Researcher: The target is a recombinase family protein from Kribbella, with this sequence: MKLVHGDIMEIREKQKPYVAVYIRELPMMSASDFRRARDGLIRFGQSRGLKVDDIFEEKLESVPDAFTQMIAKLQAVKGNVLIIPGVHHLTGLGNHPMEVLAAFHSYGIEILIAGHVE

The starting binder is a nanobody, numbered sequentially along its chain: QVQLQESGGGLVQAGGSLRLSCAASGSIPGIPMMGWYRQAPGKQRELVAVIIGSVTFYADSVKGRFTISRDNAKNTVYLQMDSLRPEDTAVYYCNAKQKRGDPGQYWGQGTQVTVSS

Co-folded model of the target and the binder:
Amino acid sequence: MKLVHGDIMEIREKQKPYVAVYIRELPMMSASDFRRARDGLIRFGQSRGLKVDDIFEEKLESVPDAFTQMIAKLQAVKGNVLIIPGVHHLTGLGNHPMEVLAAFHSYGIEILIAGHVE
Amino acid sequence: QVQLQESGGGLVQAGGSLRLSCAASGSIPGIPMMGWYRQAPGKQRELVAVIIGSVTFYADSVKGRFTISRDNAKNTVYLQMDSLRPEDTAVYYCNAKQKRGDPGQYWGQGTQVTVSS
């Protein structure tokens, strides 16, 4: 039996995974742009059969408050799927975004990158 | 079953330093996600620092002053705390979360850190 990322056999043998959304305010993003992006991530999850359990919204002036709260939650629950709008939302956390992705991947957190959802 | 034991807490003057250790005993398969939390009197427990592989994350309140590190050969994680402030006073707890398994998460008993001015 071979395990790979996104192995659906593992998903079907477990209870529904915990699904988090992480999204940052960006300097050029209006409040309405932010709400549209956030709602788009929820729809992205739904299109993949995933129901979002928690949404972590990072404010420009409070980085990395929401990210650390998300980490604490991910440590407390079983089954982890994280949905983000794009890799650039992982900047400014003290590590290169690709290193963050690799670390989460190696730990077994499934990261889904939604891209341009509107 | 895994047990976590914190050590290195104590009383220190503001501006001082302490190094906390968290030793894991028992069988630990894989490379767990390890971290430090703290709880001050009357407050909720909060994340201080976490290490996943070689990648580290810090609460904003401690960034630049605290450093988390891990010695995989000893199954030990450390928290170097520099430039301590009275607001760092808390019980510090070690946490380890396994990638898979039951239980998936372990907590230490905690070690008291008191920073006096």
């Amino acid at each position: 039996m071979k395990l790979v990322h996104g192995d659906i056999m593992e998903i079907r043998e477990k209870q529904k995974p915990y699904v988090a959304v992480y999204i940052r305010e960006l300097p050029m993003m209006s409040a309405s742009d932010f709400r549209r992006a956030r709602d788009g991530l929820i729809r992205f999850g739904q299109s993949r059969g995933l129901k979002v359990d928690d949404i972590f919204e990072e404010k420009l002036e409070s980085v990395p408050d929401a990210f650390t709260q998300m980490i604490a939650k991910l440590q407390a629950v079983k089954g982890n799927v994280l949905i983000i709008p794009g890799v650039h939302h992982l900047t400014g956390l003290g590590n290169h975004p690709m290193e963050v992705l690799a670390a989460f991947h190696s730990y077994g957190i499934e990261i889904l990158i939604a891209g341009h959802v509107e | 079953q895994v047990q976590l034991q914190e050590s290195g807490g104590g009383l220190v003057q503001a501006g001082g330093s302490l190094r906390l250790s968290c030793a894991a005993s028992g069988s630990i398969p894989g490379i767990p996600m390890m971290g430090w939390y703290r709880q001050a009197p009357g407050k909720q427990r909060e994340l201080v620092a976490v290490i996943i592989g070689s990648v580290t994350f810090y609460a904003d309140s401690v960034k630049g002053r605290f450093t988390i590190s891990r010695d995989n050969a000893k199954n030990t994680v450390y928290l170097q705390m520099d430039s301590l402030r009275p607001e760092d006073t808390a019980v510090y707890y070690c946490n380890a979360k396994q990638k898979r398994g039951d239980p998936g998460q372990y907590w230490g008993q905690g070690t008291q850190v008191t920073v006096s001015s």

Modeller: The structures and binding effects, however plausible, are computed rather than measured.

Researcher: The first step puts asparagine in place of Phe57 and aspartate in place of Tyr58, in the binder's CDR2. Phe57 rests against target Phe67, Val100 and Phe104, while Tyr58 grazes target Pro64 and Thr68. Does this weaken or strengthen the predicted grip?

Modeller: It weakens it, and the variant cannot be placed reliably on the target. A small polar amide probably covers that hydrophobic patch poorly, though either replacement could be responsible. The starting design remains our template, the best so far.

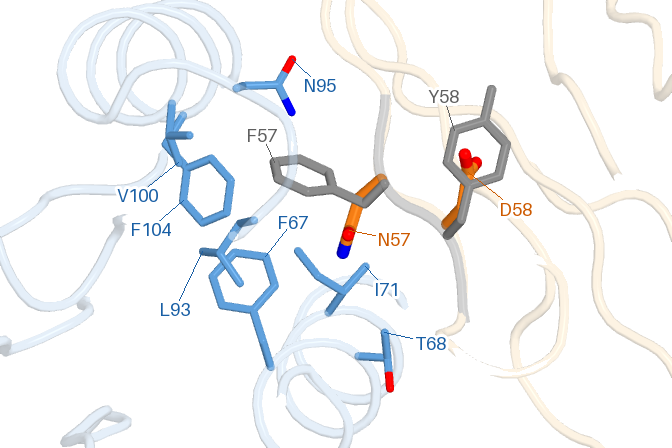
Asparagine in place of Phe57 and aspartate in place of Tyr58, laid onto the template's pose, with old side chains gray, new ones orange and target residues, including Phe67, Val100 and Phe104, blue. Each close-up shows one of several predicted models, with close polar atoms joined by dashes; a bond that most other predictions lack is treated as absent in the text.

Researcher: Binder Met33, in CDR1, lies against target Gln75 and Tyr107. Is the binder predicted to be weaker or stronger with leucine in its place?

Modeller: Weaker, with no dependable binding geometry. Both residues are hydrophobic, so shape may matter: branched leucine lacks the reach and flexibility of methionine.

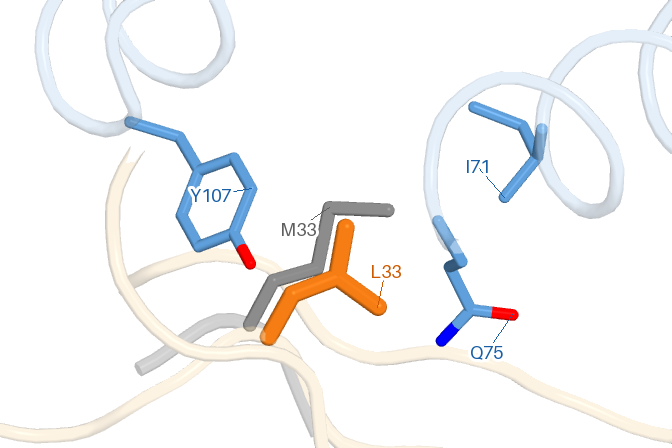
Leucine in place of Met33, with target Ile71, Gln75 and Tyr107.

Researcher: In CDR3, Gln105 just brushes target Gln75 and Ala76. Does lysine in place of Gln105 sacrifice predicted strength?

Modeller: No, it stays about the same. Lysine hydrogen-bonds to the backbone of target Ala76, but that may only repay the cost of restraining a long, well-hydrated side chain. The template keeps glutamine.

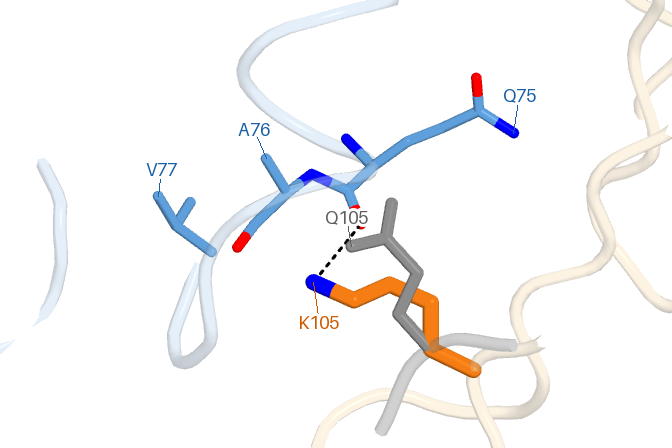
Lysine in place of Gln105, with target Gln75, Ala76 and Val77.

Researcher: Gly35 in CDR1 has no lasting target contact, and Gln98 in CDR3 only skims target Tyr107. What does asparagine in place of each do to modelled binding?

Modeller: It weakens binding and leaves the pose uncertain. The contacts don't explain this, although a side chain at position 35 might crowd its neighbours.

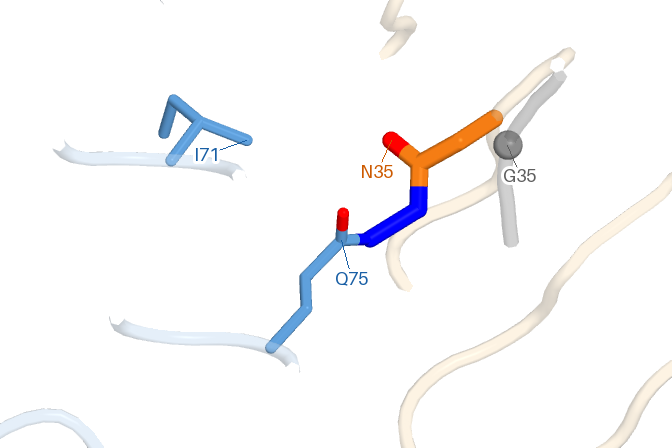
Asparagine in place of Gly35, with target Ile71 and Gln75.

Researcher: Pro32 in CDR1 makes glancing contact with target Tyr107. Is predicted binding preserved with tyrosine in place of Pro32?

Modeller: No, it's reduced, and no new contacts can be trusted. Proline restricts the backbone and may hold this loop in a useful shape, or tyrosine may simply be too bulky.

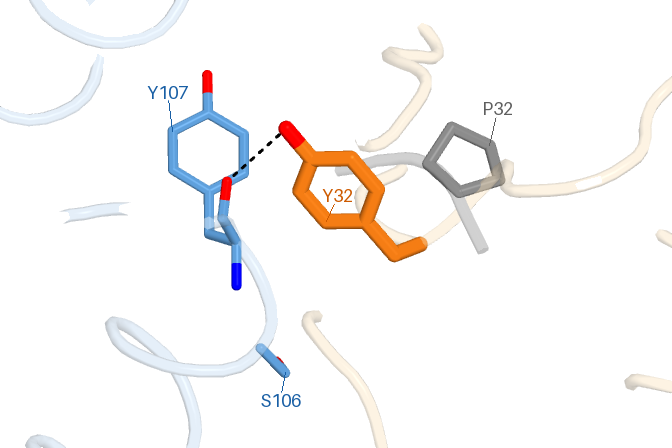
Tyrosine in place of Pro32, with target Ser106 and Tyr107.

Researcher: Binder Asn95, at the base of CDR3, hydrogen-bonds to target Gln75. Does threonine in its place loosen or tighten the computed grip?

Modeller: It loosens it, and the binder's placement becomes doubtful. Threonine can form hydrogen bonds too, but its hydroxyl sits closer to the backbone and may not reach that glutamine.

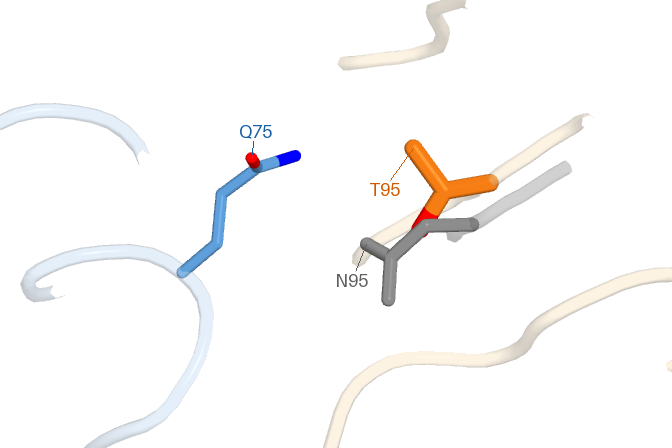
Threonine in place of binder Asn95, with target Gln75.

Researcher: This step pairs threonine in place of binder Asn95 with lysine in place of Gln98, altering the residues that bond to target Gln75 and skim target Tyr107. Weaker or stronger in the prediction?

Modeller: Weaker, again without a reliable pose. The lysine fails to make up for the threonine, and its own effect remains unknown.

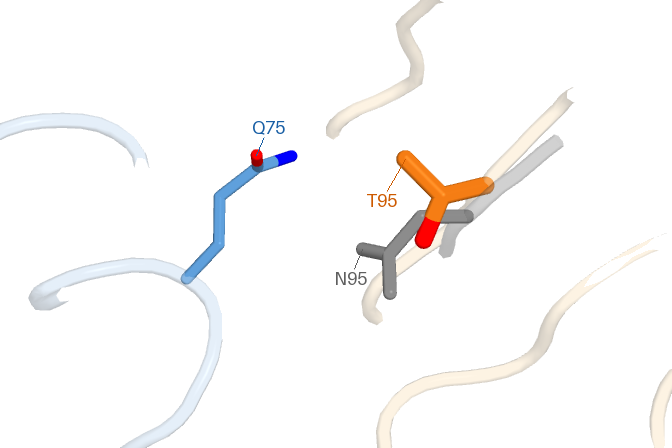
Threonine in place of binder Asn95 in the paired variant, with target Gln75.

Researcher: In CDR2, Ile52 sits against target Ala103 and Phe104, while Tyr58 lightly meets target Pro64 and Thr68. Does serine in place of Ile52, with leucine in place of Tyr58, sacrifice expected strength?

Modeller: Yes, it does, and the complex is poorly defined. Small, polar serine probably leaves that nonpolar stretch of helix uncovered, though the leucine may contribute.

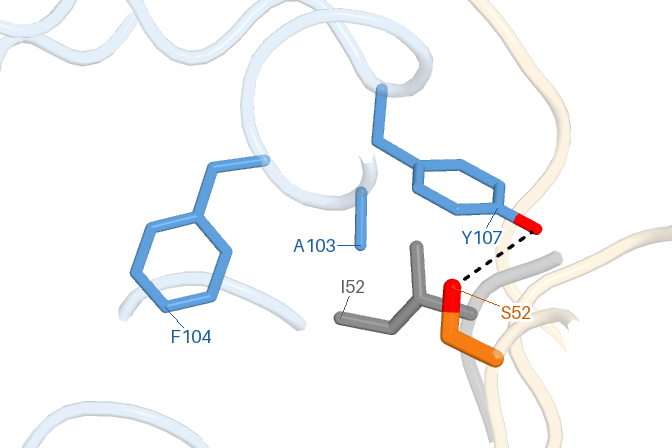
Serine in place of Ile52, with target Ala103, Phe104 and Tyr107.

Researcher: Binder Phe57 covers the patch around target Phe67, and Asp102 in CDR3 forms a salt bridge with target Lys78. What do valine in place of Phe57 and arginine in place of Asp102 do to predicted binding?

Modeller: They weaken it, and no convincing arrangement emerges. Valine offers less hydrophobic surface, and arginine would bring a positive charge toward the lysine. Either could account for the loss.

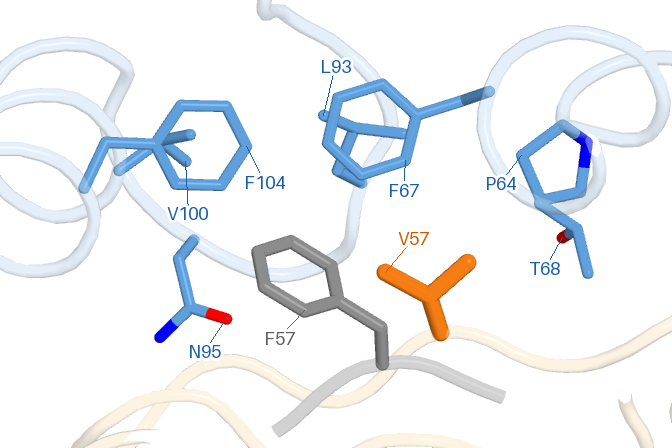
Valine in place of Phe57, with target Phe67, Val100 and Phe104.

Researcher: Now take glutamine in place of binder Phe57, over that same patch, and aspartate in place of binder Asn95, the partner of target Gln75. Is modelled binding preserved?

Modeller: No, it's reduced, with the contacts unresolved. Glutamine is likely too polar for the patch, while aspartate adds a charge and cannot donate a hydrogen bond as asparagine does. Their effects can't be separated.

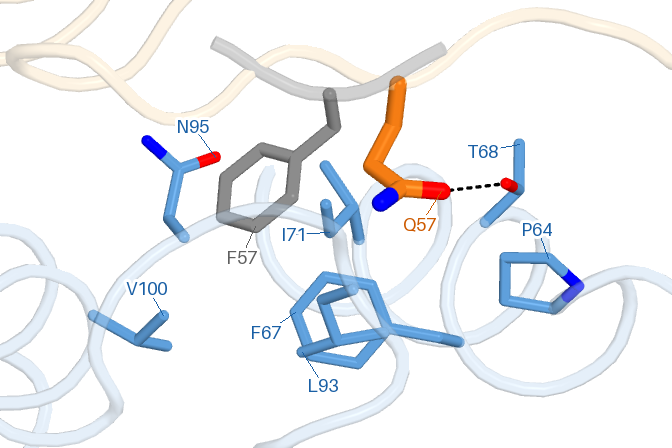
Glutamine in place of Phe57, with target Phe67, Ile71 and Val100.

Researcher: Does leucine alone in place of binder Phe57, facing target Phe67, Val100 and Phe104, weaken or strengthen the predicted grip?

Modeller: It weakens it, and the pose is again unreliable. This step isolates position 57 and suggests that hydrophobicity is not enough: the patch seems to prefer a broad aromatic ring against its own phenylalanines.

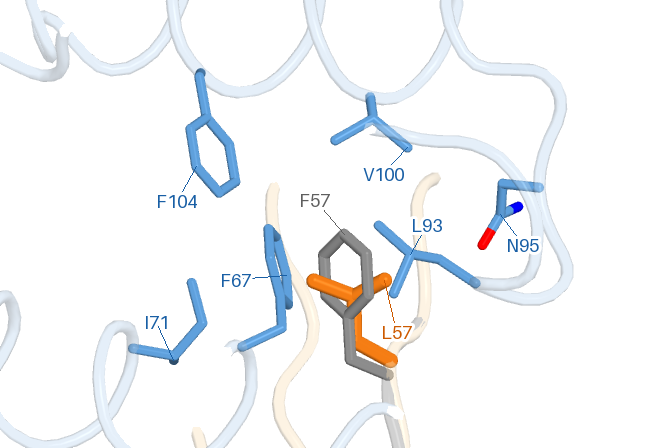
Leucine in place of Phe57, with target Phe67, Val100 and Phe104.

Researcher: Is computed binding weaker or stronger with tyrosine in place of binder Asn95, which hydrogen-bonds to target Gln75?

Modeller: Weaker, with no trustworthy placement. The ring may be too large for this spot. Taken with the threonine result, that suggests a compact amide fits best.

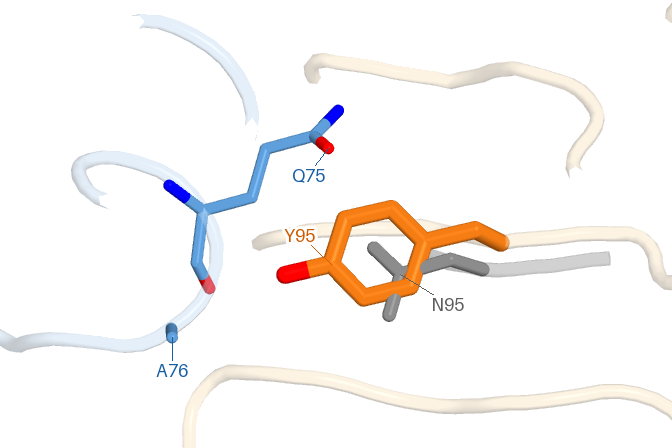
Tyrosine in place of binder Asn95, with target Gln75 and Ala76.

Researcher: In CDR3, Lys97 lies along target Leu74, Gln75 and Tyr107 and hydrogen-bonds to the backbone of target Val77. Binder Pro103 has no steady contact. Does glycine in place of both Lys97 and Pro103 sacrifice predicted strength?

Modeller: No, it improves greatly, and this variant becomes the template. Gly97 only grazes target Tyr107, and Gly103 still has no lasting contact. However, binder Lys99 now hydrogen-bonds to the backbone of target Leu74 and Val77, and binder Phe57 gains contact with target Ile71.

Less bulk and more backbone freedom may let CDR3 settle differently, with Lys99 taking over the anchoring role. Neither replacement can be credited alone.

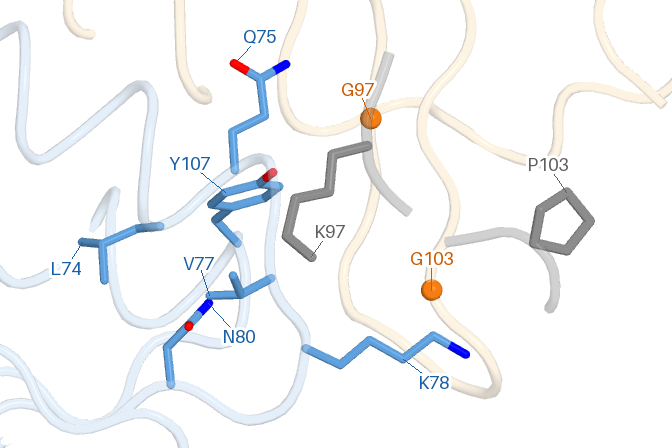
Glycine in place of Lys97 and Pro103, with target Leu74, Gln75, Val77 and Tyr107.

Researcher: On this template, Ile52 meets target Ala103 and Phe104, and binder Asn95 still bonds to target Gln75. What do glycine in place of Ile52 and arginine in place of Asn95 do to expected binding?

Modeller: They weaken it severely, leaving no credible pose. Glycine removes a hydrophobic side chain entirely, and arginine may crowd a site suited to something smaller. Both may contribute.

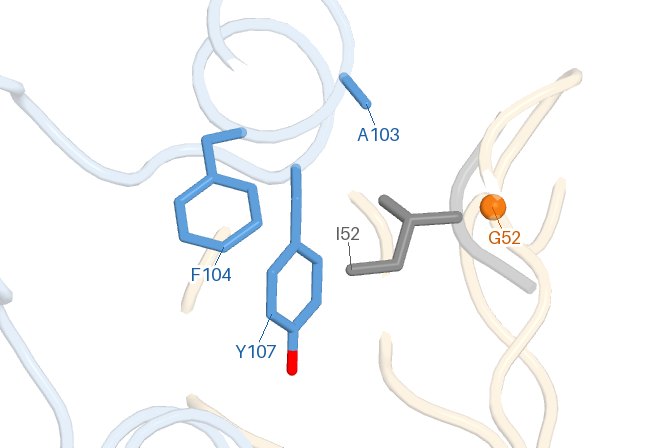
Glycine in place of Ile52, laid onto the template's pose, with target Ala103, Phe104 and Tyr107.

Researcher: Val55 in CDR2 touches the target's Asn95, Glu99 and Ala103, and binder Asp102 now hydrogen-bonds through its backbone to target Lys78. Is predicted binding preserved with leucine in place of Val55 and glycine in place of Asp102?

Modeller: No, it's reduced. Leucine keeps valine's contacts and adds target Val100, but neighbouring binder Thr56 loses its backbone hydrogen bond to target Asn95, and Gly102 scarcely reaches target Lys78. The lost bonds plausibly outweigh the extra packing.

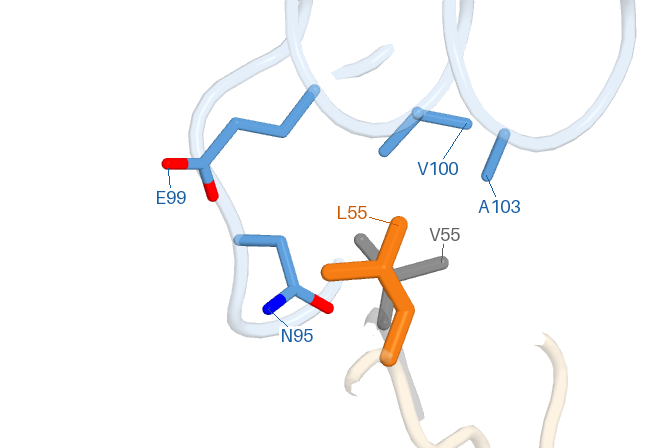
Leucine in place of Val55, with target Asn95, Glu99, Val100 and Ala103.

Researcher: Binder Gly97 has only a faint contact with target Tyr107. Does histidine in its place weaken or strengthen the modelled grip?

Modeller: It weakens it greatly, and the binding geometry becomes uncertain. This suggests that glycine matters here in the present loop, perhaps by leaving room for binder Lys99 or allowing a particular backbone shape.

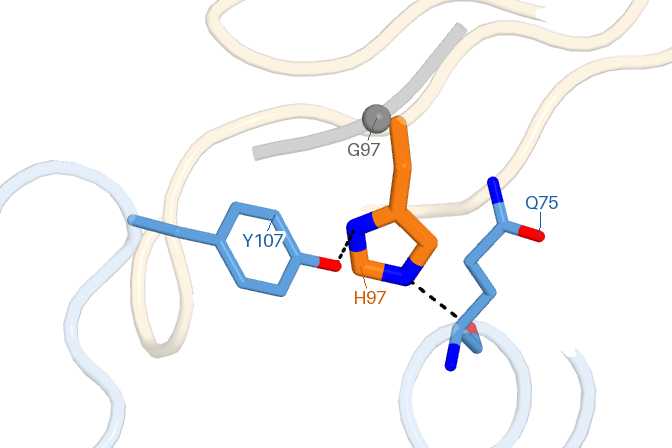
Histidine in place of Gly97, with target Gln75 and Tyr107.

Researcher: In the template, binder Gln105 now leans on target Gln75 and hydrogen-bonds to its backbone. Is predicted binding weaker or stronger with asparagine in place of Gln105?

Modeller: Stronger, so the replacement joins the template. Asn105 keeps both interactions and adds a hydrogen bond to the side chain of target Gln75, while binder Arg100 settles against target Gly108. Binder Asn95 loses its bond to target Gln75, and binder Asp102 its bond to target Lys78. The shorter amide seems to fit well enough to repay those losses.

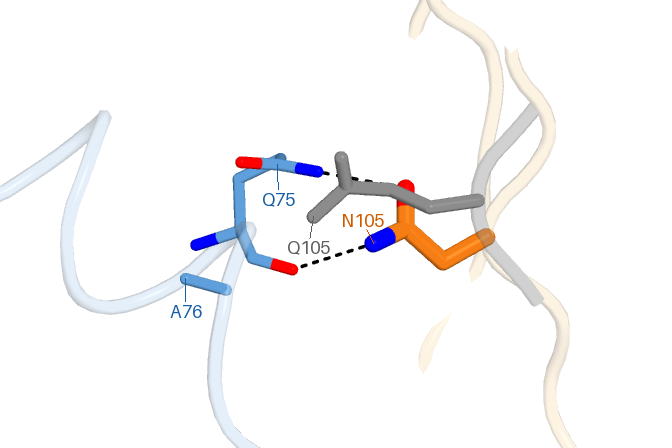
Asparagine in place of Gln105, with target Gln75 and Ala76.

Researcher: In CDR2, Ile52 now contacts target Ala103, Phe104 and Tyr107, and Ala59 just skims target Thr68. Does aspartate in place of Ile52, with isoleucine in place of Ala59, sacrifice computed strength?

Modeller: Yes, a great deal, and the binder has no dependable placement. Burying a carboxylate against a largely nonpolar surface is probably costly, though extra bulk at position 59 may also hurt.

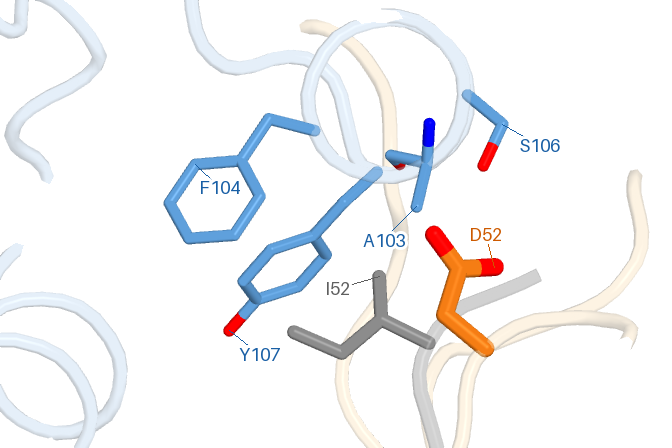
Aspartate in place of Ile52, with target Ala103, Phe104 and Tyr107.

Researcher: Which design comes out best overall?

Modeller: The one with glycine in place of Lys97 and Pro103 and asparagine in place of Gln105. It is predicted to bind far better than the start, with a confidently modelled interface.

Its sequence is: QVQLQESGGGLVQAGGSLRLSCAASGSIPGIPMMGWYRQAPGKQRELVAVIIGSVTFYADSVKGRFTISRDNAKNTVYLQMDSLRPEDTAVYYCNAGQKRGDGGNYWGQGTQVTVSS

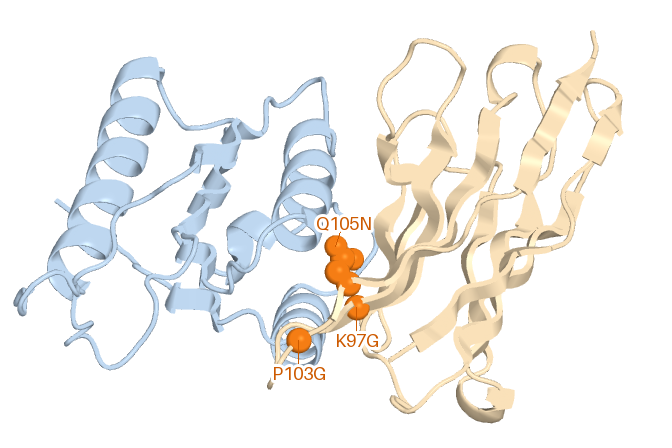
The whole final complex, with the target pale blue, the binder pale orange and the side chains that differ from the start as orange spheres.

Researcher: What does this target want from a binder?

Modeller: The predictions favor hydrophobic cover for its helices. That means an aromatic ring at binder position 57, against target Phe67, Ile71, Val100 and Phe104, and probably a nonpolar side chain at 52, although that position only changes in paired steps. Binder Pro32 and Met33 are worth keeping beside target Tyr107. Binder Tyr37, Leu47 and Val50 line the helix around target Ile71, but remain untested.

In CDR3, the predictions favor glycines at 97 and 103, with Lys99 reaching the target backbone at Leu74 and Val77, and Arg100 bonding to target His105. They favor a short amide at binder position 105 to engage target Gln75, and keeping binder Asn95, even though its hydrogen bond is absent from the final design.

They disfavor smaller or polar residues at binder positions 52 and 57, bulk at 95 and 97, and extra packing that comes at the expense of backbone hydrogen bonds.